Student: What is the starting design, and how does it sit?

Tutor: It is a 76-residue helical minibinder against a DUF2441 domain-containing protein from Morganella. The structures, and the binding changes judged from each variant's interface, are computed rather than measured.

Student: The target sequence is MDTFYTLDRCLSLKTGMQLTLAVPQCPVIPLQSHATMMLPDGISRHAENYFLNLSVNLVNSDERYSAIIEMMLEDRRRSCFPEKPSRFQSIFACESVKDVTWFRGYSRAPIATPIFEIHSTTNCHRGDMNLLNMNCPPLELSRRLDLYWRGETDVLWDNYTPFWEVLISLPATVGNVVQE

The binder starts as KDIFTPEEEEELFYNQGKAFAEGGPKEQYEFLKENYEKFLSYYRRRGMEKQARLTIEYLAKRAPPEEKEEFEKLLQ

The predicted pose of the binder on its target:
Amino acid sequence: MDTFYTLDRCLSLKTGMQLTLAVPQCPVIPLQSHATMMLPDGISRHAENYFLNLSVNLVNSDERYSAIIEMMLEDRRRSCFPEKPSRFQSIFACESVKDVTWFRGYSRAPIATPIFEIHSTTNCHRGDMNLLNMNCPPLELSRRLDLYWRGETDVLWDNYTPFWEVLISLPATVGNVVQE
Amino acid sequence: KDIFTPEEEEELFYNQGKAFAEGGPKEQYEFLKENYEKFLSYYRRRGMEKQARLTIEYLAKRAPPEEKEEFEKLLQ
């Protein structure tokens, strides 16, 4: 059993809670069928927010670049890294409280946002999330996505620092709140 | 960005991460005390009242005893 640390941005986690995959829900029947085919074991909250949220428009929404990267990452995983956990079936965590504390600032969450332990007995993936941005040529983005799934990094600019996130396949168990 | 440039907002949240990942309790409280109005402005202008209240609650929790009442009044 491995222990990681996750930020409770939705203020919904409780000690002992079981985080599980949900059945994809989409009001548009062809999209419901497609989501079920892609992720037959179910989806995480991340997938609900980025993949099944029909209000996200890849031309006009503020989230468009994140959504495009998420889709490209999953397509690449399915094609070339099928043993890696899907971001659409995972909870995100860090290996240390210090790393989650940095992420709390980065994500602009209030400083009092709780940090919880997450216990995993399942497949995990450690990836450099700082690779995942579109400020680069298309071939470079393709290279960065492969680095992400290989668990590798690179020096992309002066003073580049990787930020290691952990994908934890659901189901997973929420542990104790971290005392700060 | 109502009262801050995007660069000032980025710096504020970077310094939050730094103060709390690398600083001790004294530095953390001093950072909060100096900057909480900026955090409140950021959250309230975006309709994030829950996050604004959480910020005040945490400031009051971290304050030394003689300063707690000042911040607890903000929760009224």

Tutor: The binder's first helix lies against the target's Thr101 and Trp102 and reaches the loop from Arg108 to Ala112, where binder Glu9 forms a salt bridge with Arg108. Its second and third helices also meet that loop. Each variant is compared with the parent, the best design so far.

Student: What about changing the binder's phenylalanine 13 to asparagine and glutamine 51 to alanine?

Tutor: Phe13 rests on the target's Arg108, and Gln51 on its Pro110. The pair is predicted to be very damaging. Ala51 still reaches Pro110, but Asn13 meets target Gly105 instead, and hydrogen bonds to the loop's backbone rearrange. Losing an aromatic face against arginine may contribute.

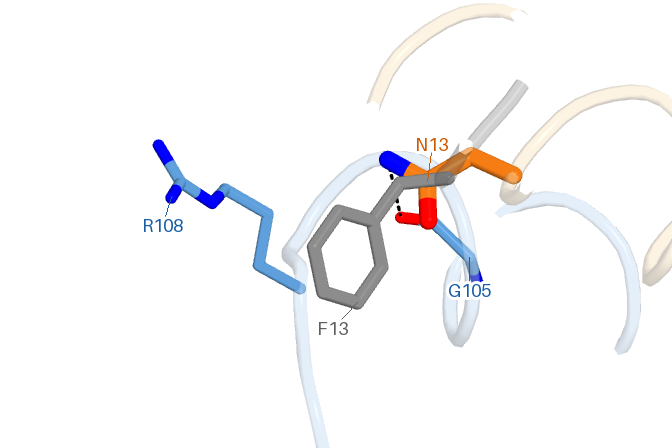
Phenylalanine 13 to asparagine near Gly105 and Arg108, with the old side chain gray, the new one orange and target residues blue. Only one of the repeated predictions is pictured each time, with dashes for its possible hydrogen bonds; the text goes by what most predictions agree on, which may be fewer bonds.

Student: And phenylalanine 13 to leucine with glutamine 51 to glutamate?

Tutor: The same contacts are at stake, and the prediction is again severely damaging, with no reliable placement of the binder. Perhaps leucine cannot replace a flat ring, or a charge is unwelcome beside target Pro110.

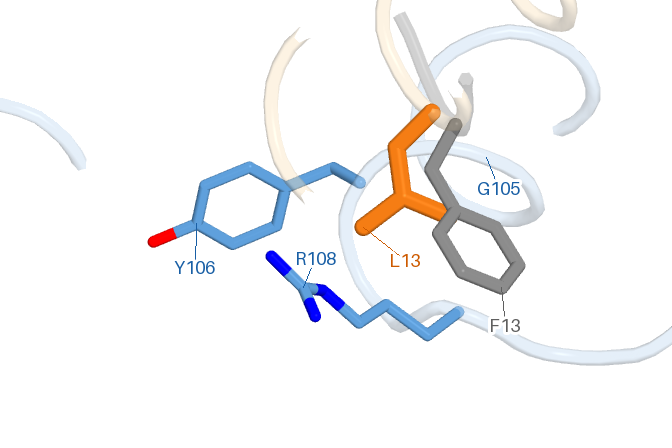
Phenylalanine 13 to leucine, overlaid on the parent's pose, near target Gly105, Tyr106 and Arg108.

Student: Tyrosine 43 to leucine with threonine 55 to valine?

Tutor: Tyr43 hydrogen-bonds to the backbone of target Arg108 and leans on Pro110, which Thr55 grazes. This variant is predicted to be advantageous and becomes the parent. Leu43 keeps Pro110 without the hydrogen bond, while Val55 brushes Pro110 and Ala112. Binder Tyr42 leaves Arg108, Phe13 gains target Gly105, and Gln51 gains target Leu11. Both edits remove hydroxyls, which plausibly suits this nonpolar patch.

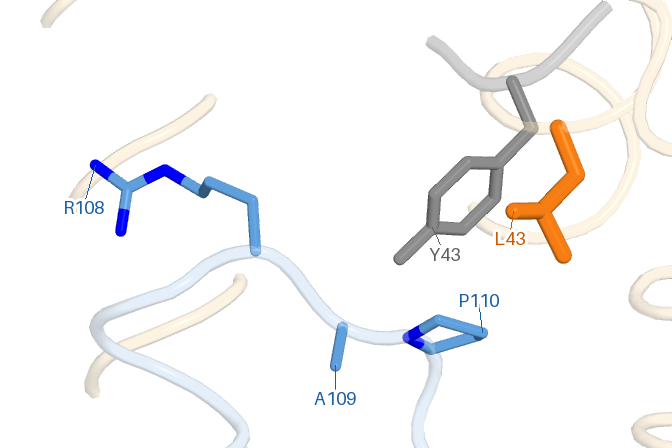
Tyrosine 43 to leucine beside target Arg108, Ala109 and Pro110.

Student: Phenylalanine 13 to leucine with leucine 54 to phenylalanine?

Tutor: Phe13 now covers the target's Gly105 and Arg108, and Leu54 meets its Leu11. The exchange is predicted to be highly damaging, and the docking becomes uncertain. Moving a ring between these positions may spoil the fit at either.

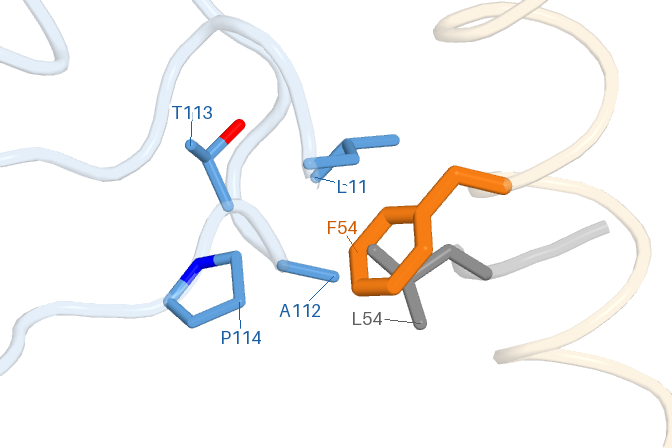
Leucine 54 to phenylalanine near target Leu11, Ala112 and Pro114.

Student: Lysine 18 to tryptophan with arginine 62 to alanine?

Tutor: Lys18 lies against target Trp102, and Arg62 touches target Glu180, hydrogen-bonding to its backbone. These edits are predicted to be very damaging, leaving no dependable pose. Lysine may suit the tryptophan ring better than another bulky ring does, and alanine cannot make arginine's hydrogen bond.

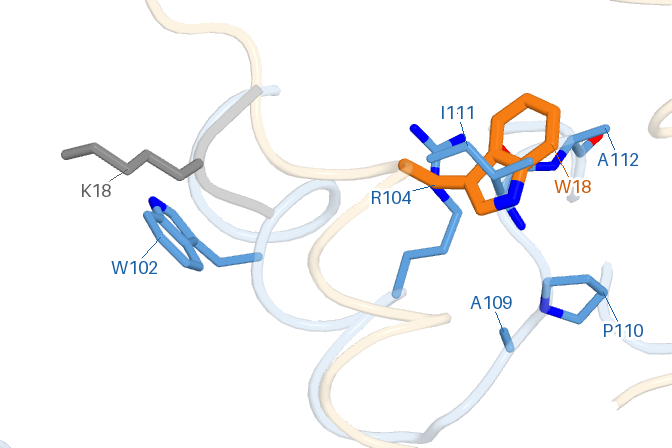
Lysine 18 to tryptophan, overlaid on the parent's pose, with target Trp102, Arg104 and Ile111.

Student: Isoleucine 3 to threonine with tyrosine 58 to phenylalanine?

Tutor: Ile3 has no lasting target contact, while Tyr58 touches the target's Ala112 and Glu180. The combination is predicted to be advantageous, so both edits join the parent. Thr3 stays off the interface, and Phe58 meets target Ile111 and Glu180. A ring without a hydroxyl may settle better against isoleucine, though that edit is not isolated.

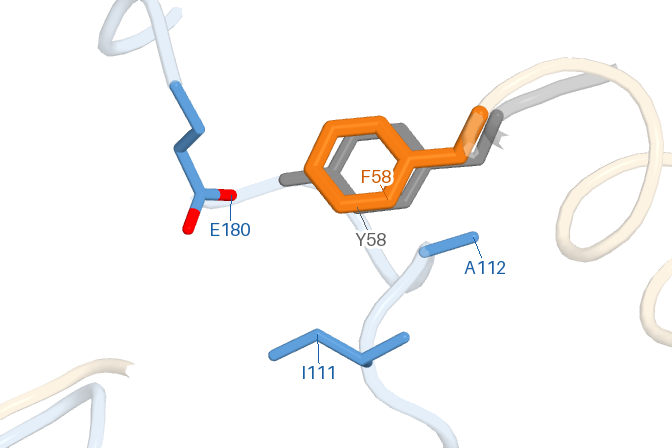
Tyrosine 58 to phenylalanine beside target Ile111, Ala112 and Glu180.

Student: Phenylalanine 13 to histidine with leucine 54 to methionine?

Tutor: Phe13 still covers target Gly105 and Arg108, and Leu54 target Leu11. The result is predicted to be strongly damaging, with no trustworthy arrangement. Histidine is smaller and more polar, and methionine more flexible, so either could loosen the packing.

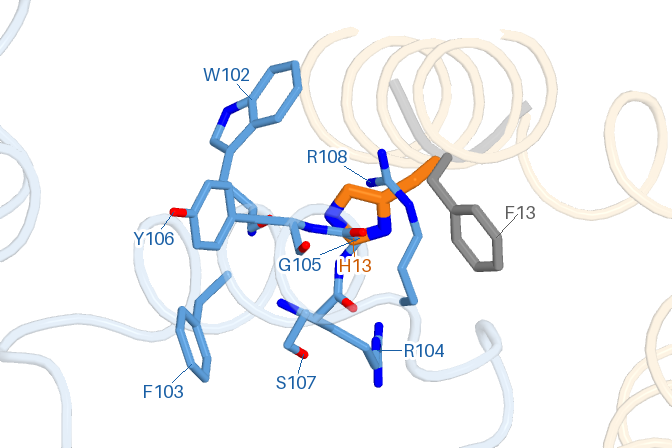
Phenylalanine 13 to histidine, overlaid on the parent's pose, along target Trp102 to Arg108.

Student: Glutamate 9 to proline with phenylalanine 13 to tryptophan?

Tutor: Both original residues contact target Arg108, Glu9 through its salt bridge. The variant is predicted to be very damaging. The binder shifts: Pro9 meets target Tyr106, Trp13 spans Gly105, Arg108 and Ala109, and binder Phe39 loses target Pro110. The larger ring apparently cannot offset the lost charge pair, and proline may strain the helix.

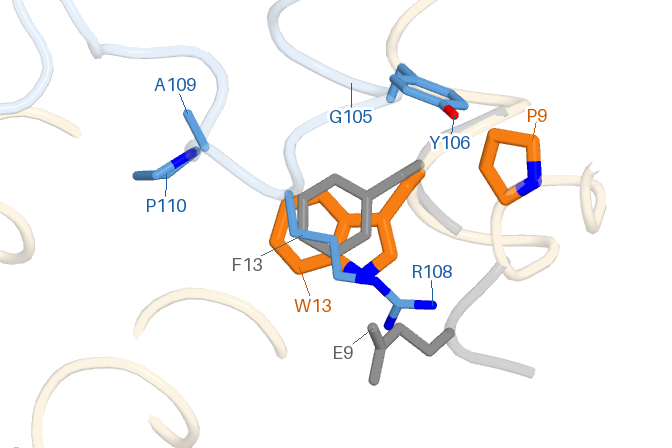
Phenylalanine 13 to tryptophan and glutamate 9 to proline near target Gly105, Tyr106 and Arg108.

Student: Glycine 17 to isoleucine with lysine 61 to tyrosine?

Tutor: Gly17 just brushes the target's Thr101 and Trp102, and Lys61 its Gln179 and Glu180. A heavily damaging effect is predicted, and no clear pose emerges. Glycine may let the helices approach closely, leaving no room for isoleucine.

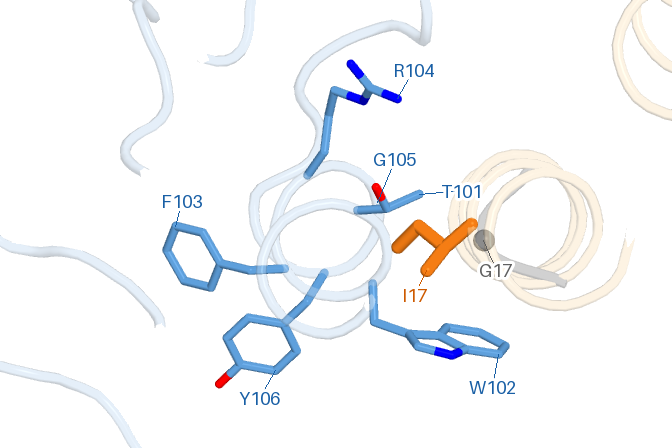
Glycine 17 to isoleucine, overlaid on the parent's pose, facing target Thr101 to Tyr106.

Student: Phenylalanine 13 to tyrosine with tyrosine 14 to asparagine?

Tutor: Phe13 sits on target Gly105 and Arg108, and Tyr14 on target Trp102. This pair is predicted to be severely damaging, with the binder's position unresolved. Removing the ring against Trp102 could matter as much as adding a hydroxyl at 13.

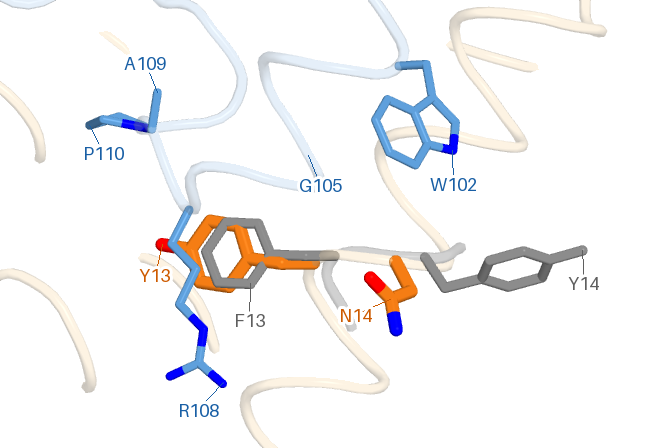
Phenylalanine 13 to tyrosine and tyrosine 14 to asparagine near target Trp102, Gly105 and Arg108.

Student: Glutamate 11 to arginine with tyrosine 29 to phenylalanine?

Tutor: Neither binder residue touches the target consistently. The variant is predicted to be very damaging and has no convincing pose. The contacts do not explain this.

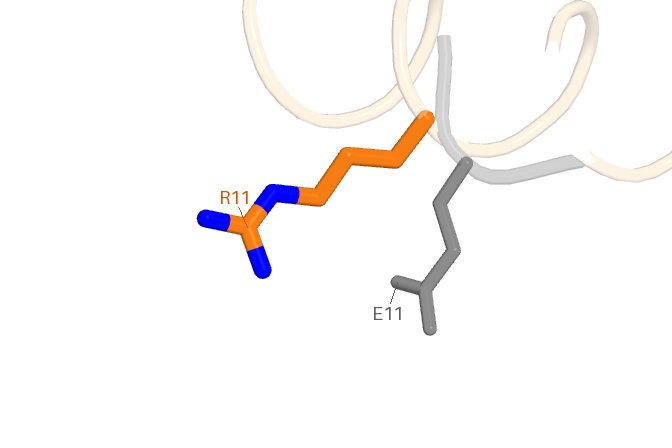
Glutamate 11 to arginine, with no target residue close enough to draw.

Student: Glutamate 9 to glutamine with phenylalanine 13 to serine?

Tutor: Glu9 and Phe13 both hold target Arg108. Replacing them is predicted to be highly damaging, and the docking is unreliable. The arginine probably misses its charged partner, its aromatic partner, or both.

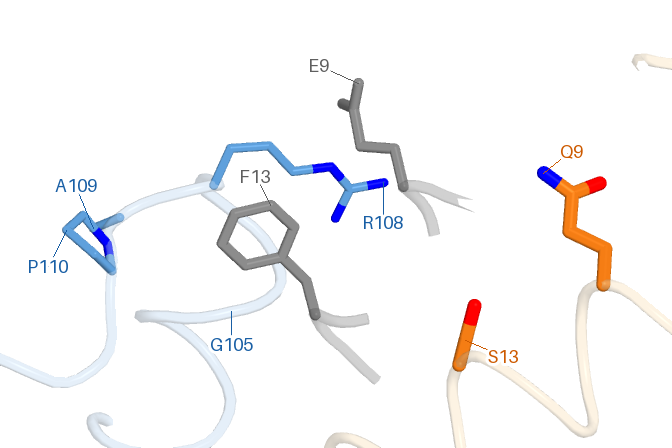
Phenylalanine 13 to serine and glutamate 9 to glutamine, overlaid on the parent's pose, near target Gly105 and Arg108.

Student: Phenylalanine 13 to asparagine with lysine 50 to tryptophan?

Tutor: Phe13 covers target Gly105 and Arg108, whereas Lys50 only skims target Leu11. The prediction is strongly damaging, without a settled pose. Asparagine fares poorly here with two different companion edits, which points toward the lost ring without proving it.

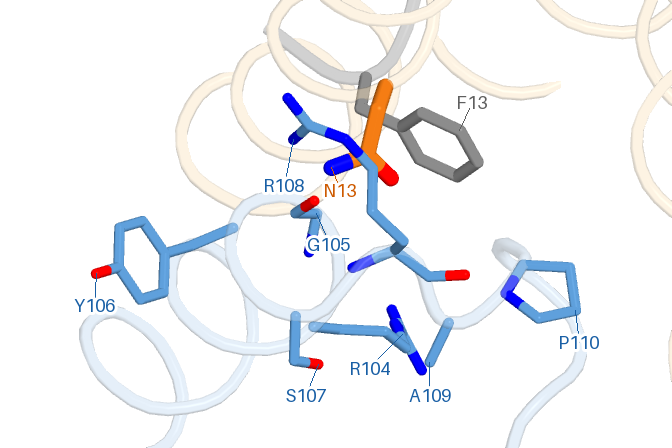
Phenylalanine 13 to asparagine, overlaid on the parent's pose, along target Arg104 to Pro110.

Student: Alanine 21 to glutamate with leucine 54 to methionine?

Tutor: Ala21 nestles against the target's Thr101 and Trp102, and Leu54 against its Leu11. Together the edits are predicted to be very damaging, and placement is uncertain. Glutamate may crowd a snug site and bury a charge, though methionine could share the blame.

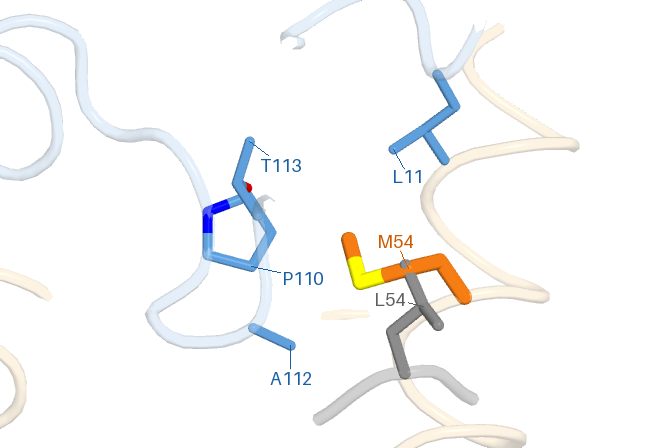
Leucine 54 to methionine near target Leu11, Pro110 and Ala112.

Student: Phenylalanine 58 to tyrosine with arginine 62 to tyrosine?

Tutor: Phe58 rests on target Ile111 and Glu180, and Arg62 now only grazes Glu180. This is predicted to be damaging, though less so than the earlier losses. Both tyrosines hydrogen-bond to Glu180, but Tyr58 trades Ile111 for Ala112. The new bonds may not repay the lost nonpolar contact or positive charge.

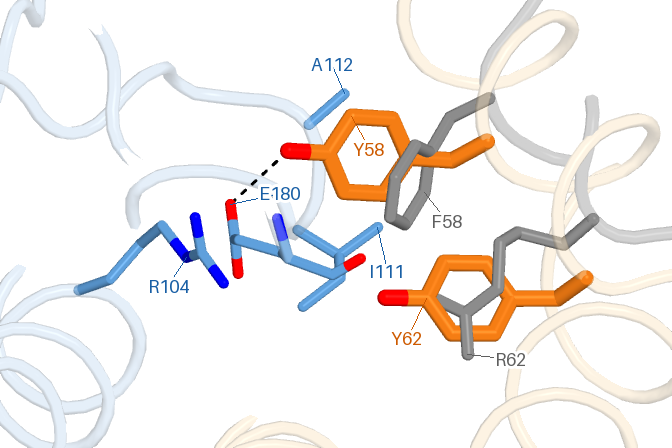
Phenylalanine 58 to tyrosine and arginine 62 to tyrosine near target Ile111, Ala112 and Glu180.

Student: Lysine 18 to glycine with phenylalanine 58 to glutamine?

Tutor: Lys18 now lightly touches target Trp102, and Phe58 sits on target Ile111 and Glu180. The variant is predicted to be severely damaging. Gly18 remains near Trp102, Gln58 packs on target Ala112 instead, and binder Phe39 loses target Pro110. Ile111 likely needs a nonpolar partner, and glycine may also weaken the helix.

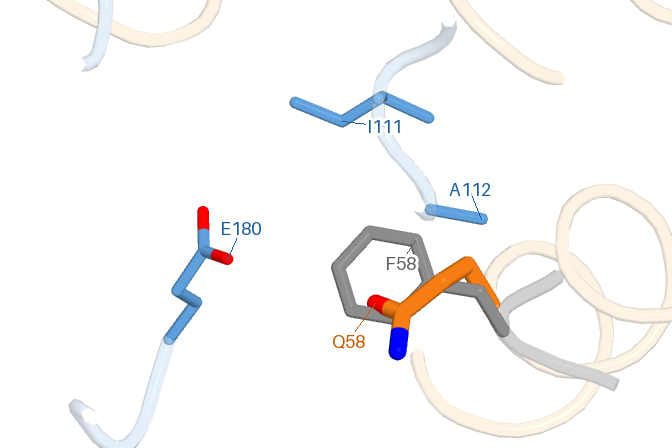
Phenylalanine 58 to glutamine beside target Ile111, Ala112 and Glu180.

Student: Which design comes out best?

Tutor: The one carrying Thr3, Leu43, Val55 and Phe58, which is predicted to be far more advantageous than the start and has a confidently modelled interface. Its sequence is KDTFTPEEEEELFYNQGKAFAEGGPKEQYEFLKENYEKFLSYLRRRGMEKQARLVIEFLAKRAPPEEKEEFEKLLQ

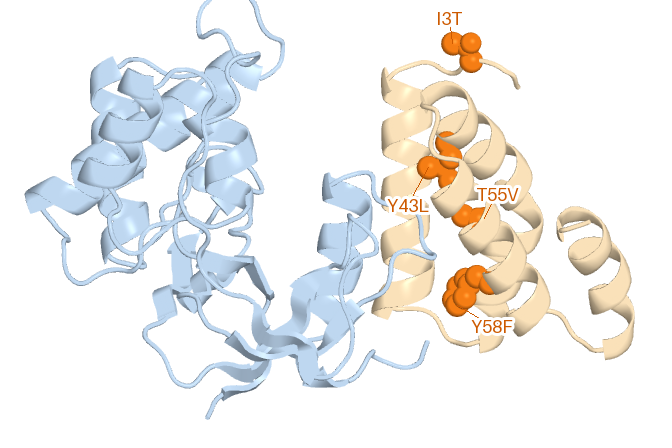
The final complex, with the target pale blue, the binder pale orange and side chains that differ from the start as orange spheres.

Student: So what does this target want from a binder?

Tutor: The predictions favor Glu9 and Phe13 as charged and aromatic partners for target Arg108. Around target Trp102, the best design keeps Tyr14, Lys18 and Glu22, with small residues at 17 and 21. Binder Gln16 hydrogen-bonds to the backbone of target Ala109 and Ile111. Nonpolar side chains cover the rest of that loop, with Phe39 and Leu43 on Pro110 and Phe20 and Phe58 on Ile111, while Gln51 and Leu54 meet target Leu11.

Since every edit comes paired, individual preferences remain inferences. Still, the predictions argue against replacing binder Phe13 or Leu54, removing the charge at 9, adding bulk at 17 or 21, or trading nonpolar packing at 58 for extra hydrogen bonds.